# Minibinder variants against a bacterial four-helix bundle copper-binding protein

The target is a bacterial copper-binding protein that folds into a four-helix bundle.

Target sequence: MIQTKFQSCIEACLDCVAICNQCAIACLNEKEVAHLKKCIQLNLECVAICQAAANILSLDGKFSKDICKLCMEICNACAEECEKHVAMGMEHCRECAEACRKCAQACEEMMAA

The site is helical and mixes nonpolar target residues (A18, I25, L28, V33, A34, I40, L44, V47) with polar or charged ones (N21, Q22, N29, K37, Q41). The binder is a 75-residue miniprotein that meets it with helix 1, helix 3 and the C-terminal loop.

Starting binder sequence: QSAFEQLVDQVRGLLEITGALARDLGDRDAQAAVRRLARRRDRVQQVDTAANRRALNSIRQGAQRVLARLLEQLP

Co-folded model of the target and the binder:
């Protein structure tokens, strides 16, 4: 059985949901929120797709590989955007980027299975 | 902190910040939507059940849609 791979990907997706929600909230509390608009938008997209992926994977759904592909792409885009703000000392962006990169890797492995 | 408690905290934080942004932007429809979501959140008991998790997730998703619309109004 490959249940442990499914579980690992599900857990990475749910971790990403939690961390991206926290990042979006933290970004909204920054003084320069307009500069973080794209980051917040990608955080919200990442939450949406990671929650959907976790649900479909939990059901062993027909479209598990398709949702993982989209989840991987969105998580990588979110990580790239968050990484732009790490140099400005935004710790929540660093944590979010790391979670998104881990989730994208788990989704990639799920696709290859 | 449990996953349920994290969900409760995220809903509260998201509604507070989305409401603040709606007020700052003068978006009366968004303000009303946040108030309705907050009333729904207040009726959910803080007991970890499937029904309460579904209600909080629905409220979170509603708040996220309002926030996404408000973000489009930022420069």
């Amino acid at each position: 059985m490959i249940q442990t791979k499914f579980q690992s990907c599900i857990e990475a997706c749910l971790d990403c949901v939690a961390i991206c929600n926290q990042c979006a909230i933290a970004c909204l509390n920054e003084k320069e929120v307009a500069h973080l608009k794209k980051c917040i938008q990608l955080n919200l997209e990442c939450v949406a797709i990671c929650q959907a992926a976790a649900n479909i994977l939990s059901l062993d759904g027909k479209f598990s590989k398709d949702i993982c592909k989209l989840c991987m792409e969105i998580c990588n885009a979110c990580a790239e955007e968050c990484e732009k703000h790490v140099a400005m000392g935004m710790e929540h962006c660093r944590e979010c980027a790391e979670a998104c990169r881990k989730c994208a890797q788990a989704c990639e492995e799920m696709m290859a299975a | 902190q449990s996953a349920f408690e994290q969900l409760v905290d995220q809903v509260r934080g998201l509604l507070e910040i989305t409401g603040a942004l709606a007020r700052d932007l003068g978006d009366r429809d968004a303000q009303a939507a946040v108030r309705r979501l907050a009333r729904r959140r207040d009726r959910v008991q803080q007991v970890d059940t499937a029904a309460n998790r579904r209600a909080l997730n629905s409220i979170r998703q509603g708040a996220q849609r309002v926030l996404a619309r408000l973000l489009e109004q930022l420069p």

Each step mutates the template, meaning the best binder design so far. All structures and binding effects are computed rather than measured, and may be mistaken.

## 1. Q64H

With Q64H, predicted binding to the target is greatly improved. The glutamine, on binder helix 3, hydrogen-bonds to target N21. Histidine keeps that bond and also rests against target L44 and V47, while binder Q10 gains packing against target A18. A flat ring with polar nitrogens seems well suited to this border between polar and nonpolar surface. The variant becomes the template.

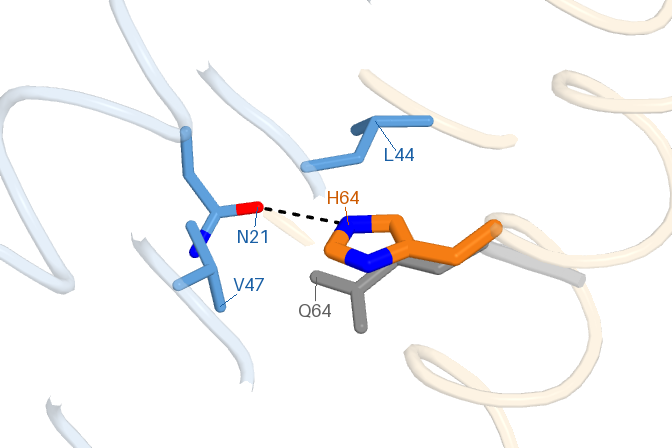
Q64H, with the old side chain in gray, the new one in orange and target N21, L44 and V47 in blue. Here and below, any dashes link polar atoms that lie close in one sampled model; the text follows the consensus of the predictions, so the two can differ.

## 2. Q10Y

Against the template, Q10Y loses heavily on predicted affinity. On helix 1, Q10 lies against target A18 and N21 and hydrogen-bonds to both, to A18 through its backbone. Tyrosine keeps the N21 contacts but trades A18 for target I25. Binder H64 also loses its hold on target N21 and V47, suggesting that the large ring disturbs the neighboring contacts.

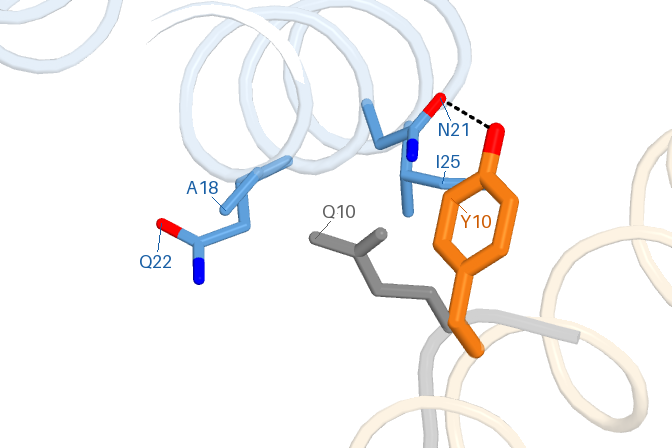
Q10Y beside target A18, N21, Q22 and I25.

## 3. Q10I

Q10I is predicted to be a stronger binder than the template. Isoleucine gives up the glutamine's hydrogen bonds but stays against target A18 and N21, and binder I17 gains contact with target N29. Compact nonpolar packing may be worth more here than bonds that compete with water. Q10I joins Q64H in the template.

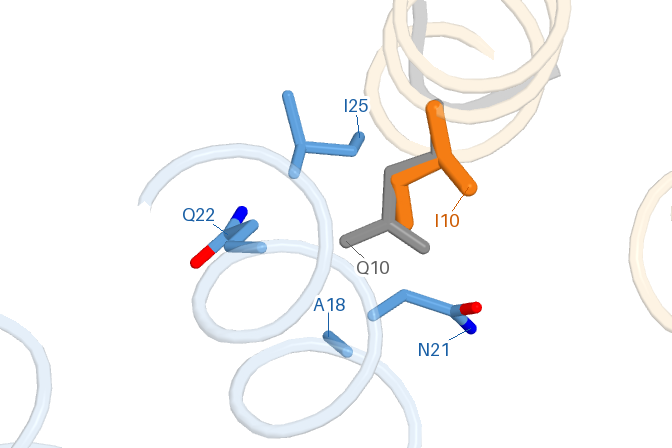
Q10I with target A18, N21, Q22 and I25.

## 4. H64I

H64I is expected to bind far more weakly than the template. The variant cannot be placed reliably on the target, so its contacts are unknown. An isoleucine side chain cannot replace the histidine's hydrogen bond to target N21, which may contribute.

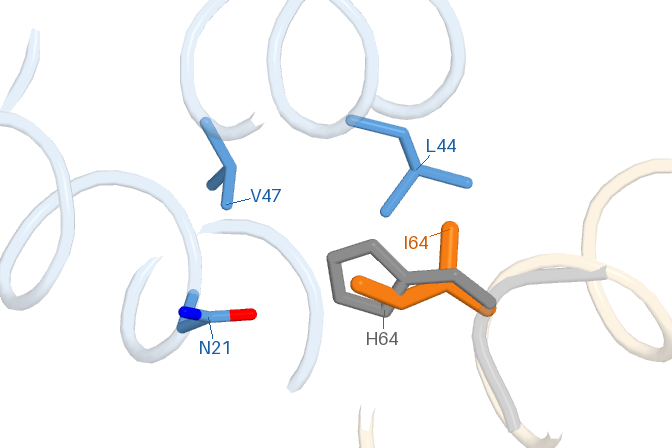
H64I overlaid on the template's pose, near target N21, L44 and V47.

## 5. L71I

If L71I were made, binding would be expected to suffer. On helix 3, L71 sits against target I40 and Q41, and its backbone hydrogen-bonds to target K37. Isoleucine touches all three but loses the bond. Branching next to the backbone may shift the end of the helix.

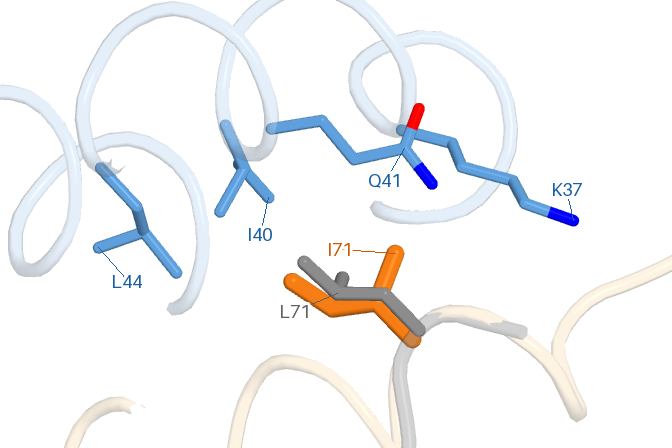
L71I among target K37, I40, Q41 and L44.

## 6. E72D

E72D roughly ties with the template on predicted affinity. This helix 3 glutamate only grazes target K37, and aspartate likewise brushes K37 and Q41, while binder I10 adds contact with target Q22. Shortening a peripheral side chain without changing its charge apparently matters little. The template keeps E72.

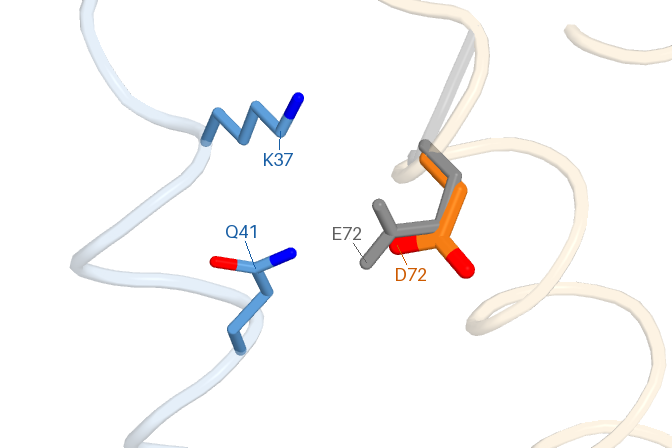
E72D near target K37 and Q41.

## 7. H64Q

Versus the template, H64Q is predicted to be much the weaker binder. No dependable binding mode emerges, although glutamine bonds to target N21 in the starting design. Read alongside step 1, this suggests that hydrogen-bonding ability is not enough, and that the ring's contact with target L44 and V47 also matters.

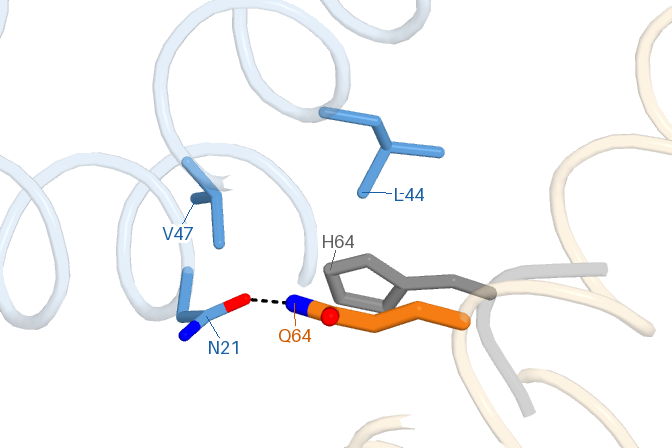
H64Q with target N21, L44 and V47.

## 8. H64V

H64V is expected to show far weaker binding than the template, and its position on the target is uncertain. Valine has no polar group for target N21 and is probably too short to cover target L44 and V47 as histidine does.

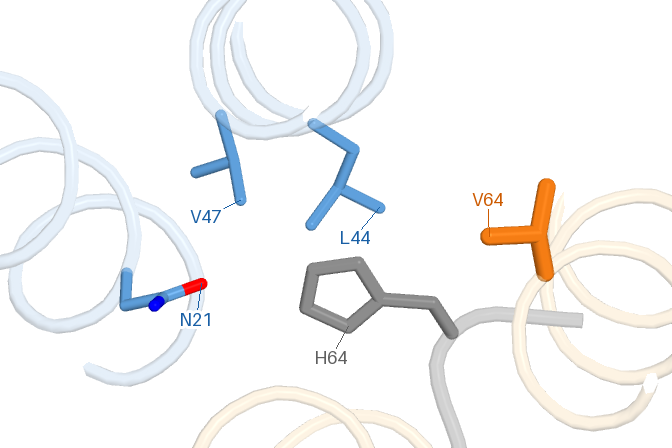
H64V beside target N21, L44 and V47.

## 9. L71W and P75F

With L71W and P75F together, predicted binding is severely compromised. In the template, L71 meets target K37, I40 and Q41, and the terminal P75 rests on target A34. The variant yields no trustworthy complex. The aromatic rings may crowd this end of the site, but this step cannot separate their effects.

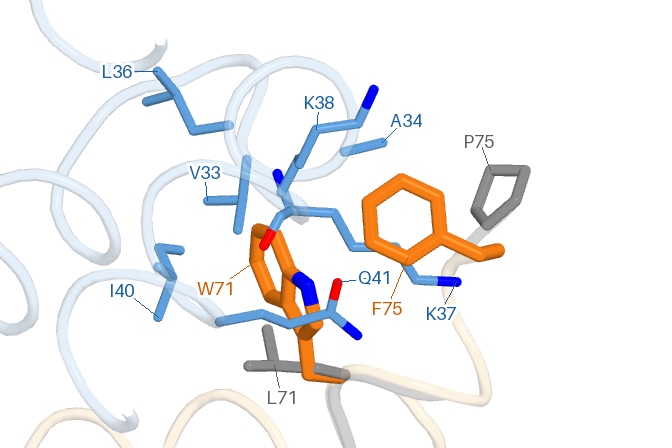
L71W and P75F overlaid on the template's pose, near target A34, K37, I40 and Q41.

## 10. L71F

Against the template, L71F loses by a wide margin on computed affinity. Its placement is too uncertain to assign contacts. The space that leucine fills beside target I40 and Q41 may not accept a broad, rigid ring.

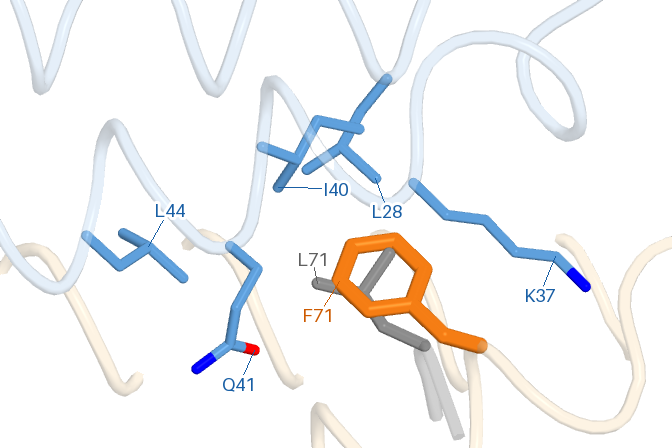
L71F with target L28, K37, I40, Q41 and L44.

## 11. I10Q and A68L

The variant with I10Q and A68L is predicted to be a much weaker binder than the template. Q10 regains its bond to the target A18 backbone and still touches N21, but no longer packs against A18. On helix 3, A68 scarcely reaches target L44, whereas leucine presses against Q41 and L44. Elsewhere, binder I17 loses target N29, and binder L74 loses its backbone bond to target K37. Step 3 implies that the reversion explains part of the loss; the larger L68 may also push the helix away.

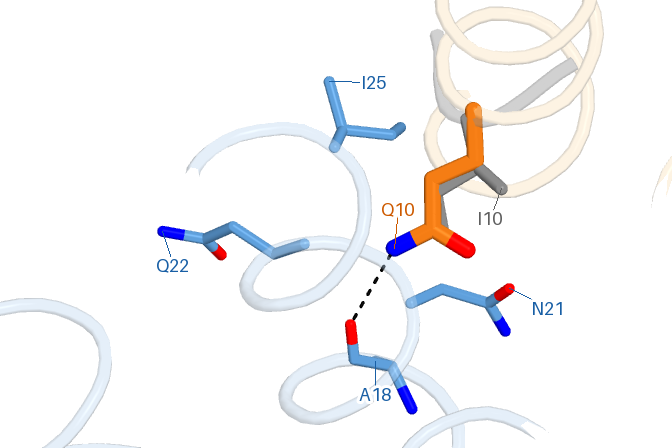
I10Q beside target A18, N21, Q22 and I25.

## 12. Q6H

Q6H is expected to bind far more weakly than the template. On helix 1, Q6 only skims target A18 and Q22. Histidine packs against both, and binder I10 also reaches Q22. These added contacts do not explain the loss.

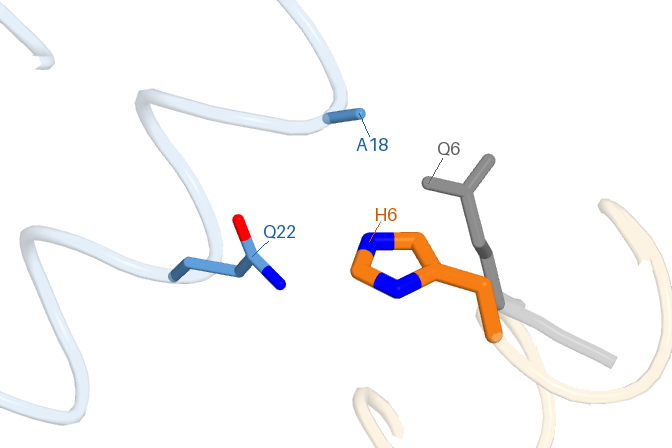
Q6H near target A18 and Q22.

## 13. L14Y and H64Q

If L14Y and H64Q were combined, binding would be expected to weaken. On helix 1, L14 touches target I25; tyrosine extends to target N21, A24 and L44 as well and hydrogen-bonds to N21. Binder I10 also reaches I25. Q64 retains the N21 bond and L44 contact but loses target V47. The penalty is smaller than for H64Q alone, so Y14 appears to compensate in part, perhaps by covering some of the same surface.

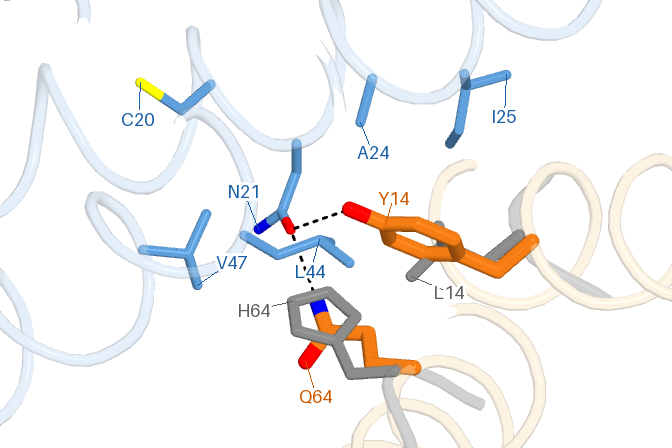
L14Y and H64Q among target N21, A24, I25, L44 and V47.

## 14. I10D

Against the template, I10D loses on predicted affinity. Aspartate hydrogen-bonds to target Q22 but gives up packing against A18 and N21, and binder I17 loses target N29. The bond probably does not repay the lost packing and the cost of drawing a charge away from water.

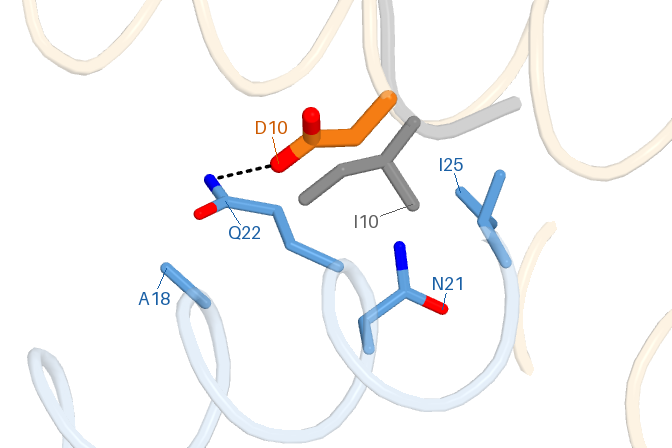
I10D with target A18, N21, Q22 and I25.

## 15. L71H

Versus the template, L71H is modelled as much the weaker binder. No reliable arrangement is found for the complex. A polar ring is plausibly a poor substitute for leucine against target I40, though the losses with nonpolar replacements suggest that shape matters too.

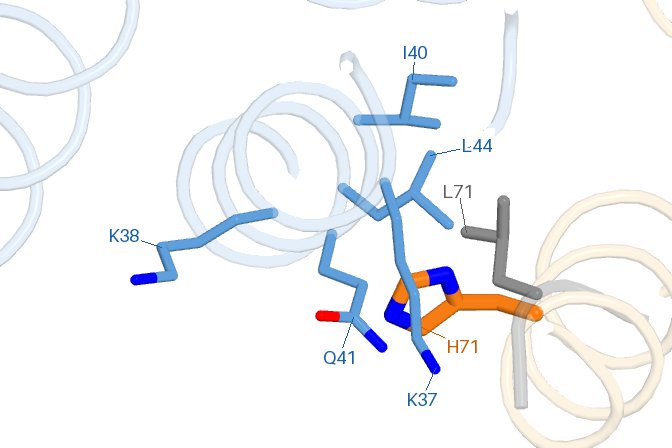
L71H overlaid on the template's pose, near target K37, I40, Q41 and L44.

## 16. I17Y and A20R

The variant with I17Y and A20R is expected to bind more strongly than the template. Both positions lie on helix 1. Tyrosine keeps the isoleucine's contacts with target L28 and N29 and adds I25. A20 has no consistent partner, whereas arginine hydrogen-bonds to target N29 and the L28 backbone. Binder L67 also gains target I40, and binder L74 gains target A34. A broader ring and a long hydrogen-bond donor could each help, but neither is tested alone. Both enter the template.

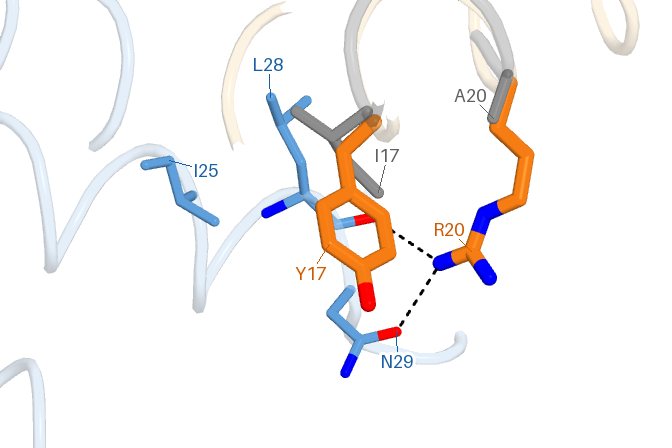
I17Y and A20R beside target I25, L28 and N29.

## 17. L71W

With L71W in the new template, predicted binding is sharply reduced. The variant has no well-defined placement, so crowding around target K37, I40 and Q41 is only an inference. Tryptophan is evidently costly even without P75F, and L71 is retained.

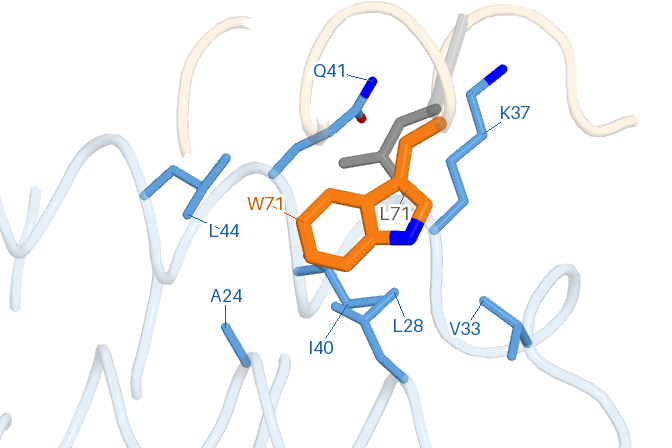
L71W overlaid on the template's pose, near target L28, K37, I40, Q41 and L44.

## What the target wants from a binder

The best design carries Q10I, I17Y, A20R and Q64H, and is predicted to bind far better than the start, with a confidently modelled interface.

Final binder sequence: QSAFEQLVDIVRGLLEYTGRLARDLGDRDAQAAVRRLARRRDRVQQVDTAANRRALNSIRQGAHRVLARLLEQLP

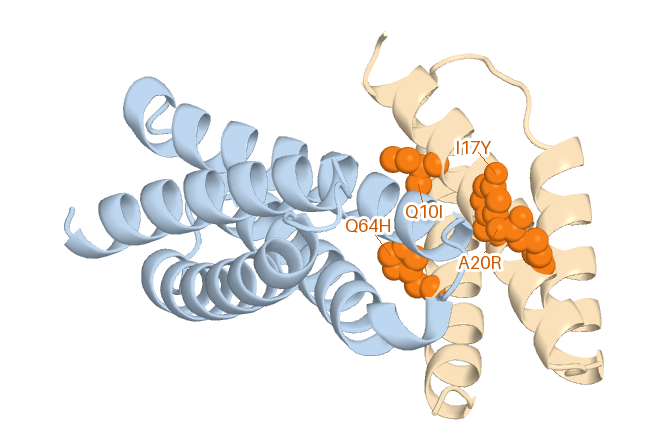
The final complex, with the target in pale blue, the binder in pale orange and side chains that differ from the start as orange spheres.

On binder helix 3, the predictions favor histidine at 64, which bonds to target N21 while covering L44 and V47, and leucine at 71, which fits against target I40 and Q41 with its backbone bonded to K37. Binder L67, L74 and P75 extend the nonpolar contact, though none is varied alone.

On helix 1, they favor a compact nonpolar residue at 10, where isoleucine lies against target N21 and I25 in the final design, next to binder L14. They also favor tyrosine at 17 paired with arginine at 20, which together engage target I25, L28 and N29.

The predictions argue against glutamine or beta-branched residues at binder position 64, rings or isoleucine at 71, tyrosine or aspartate at 10, and histidine at 6. Extra contact does not by itself improve predicted binding: this site appears to reward side chains that fit without disturbing their neighbors.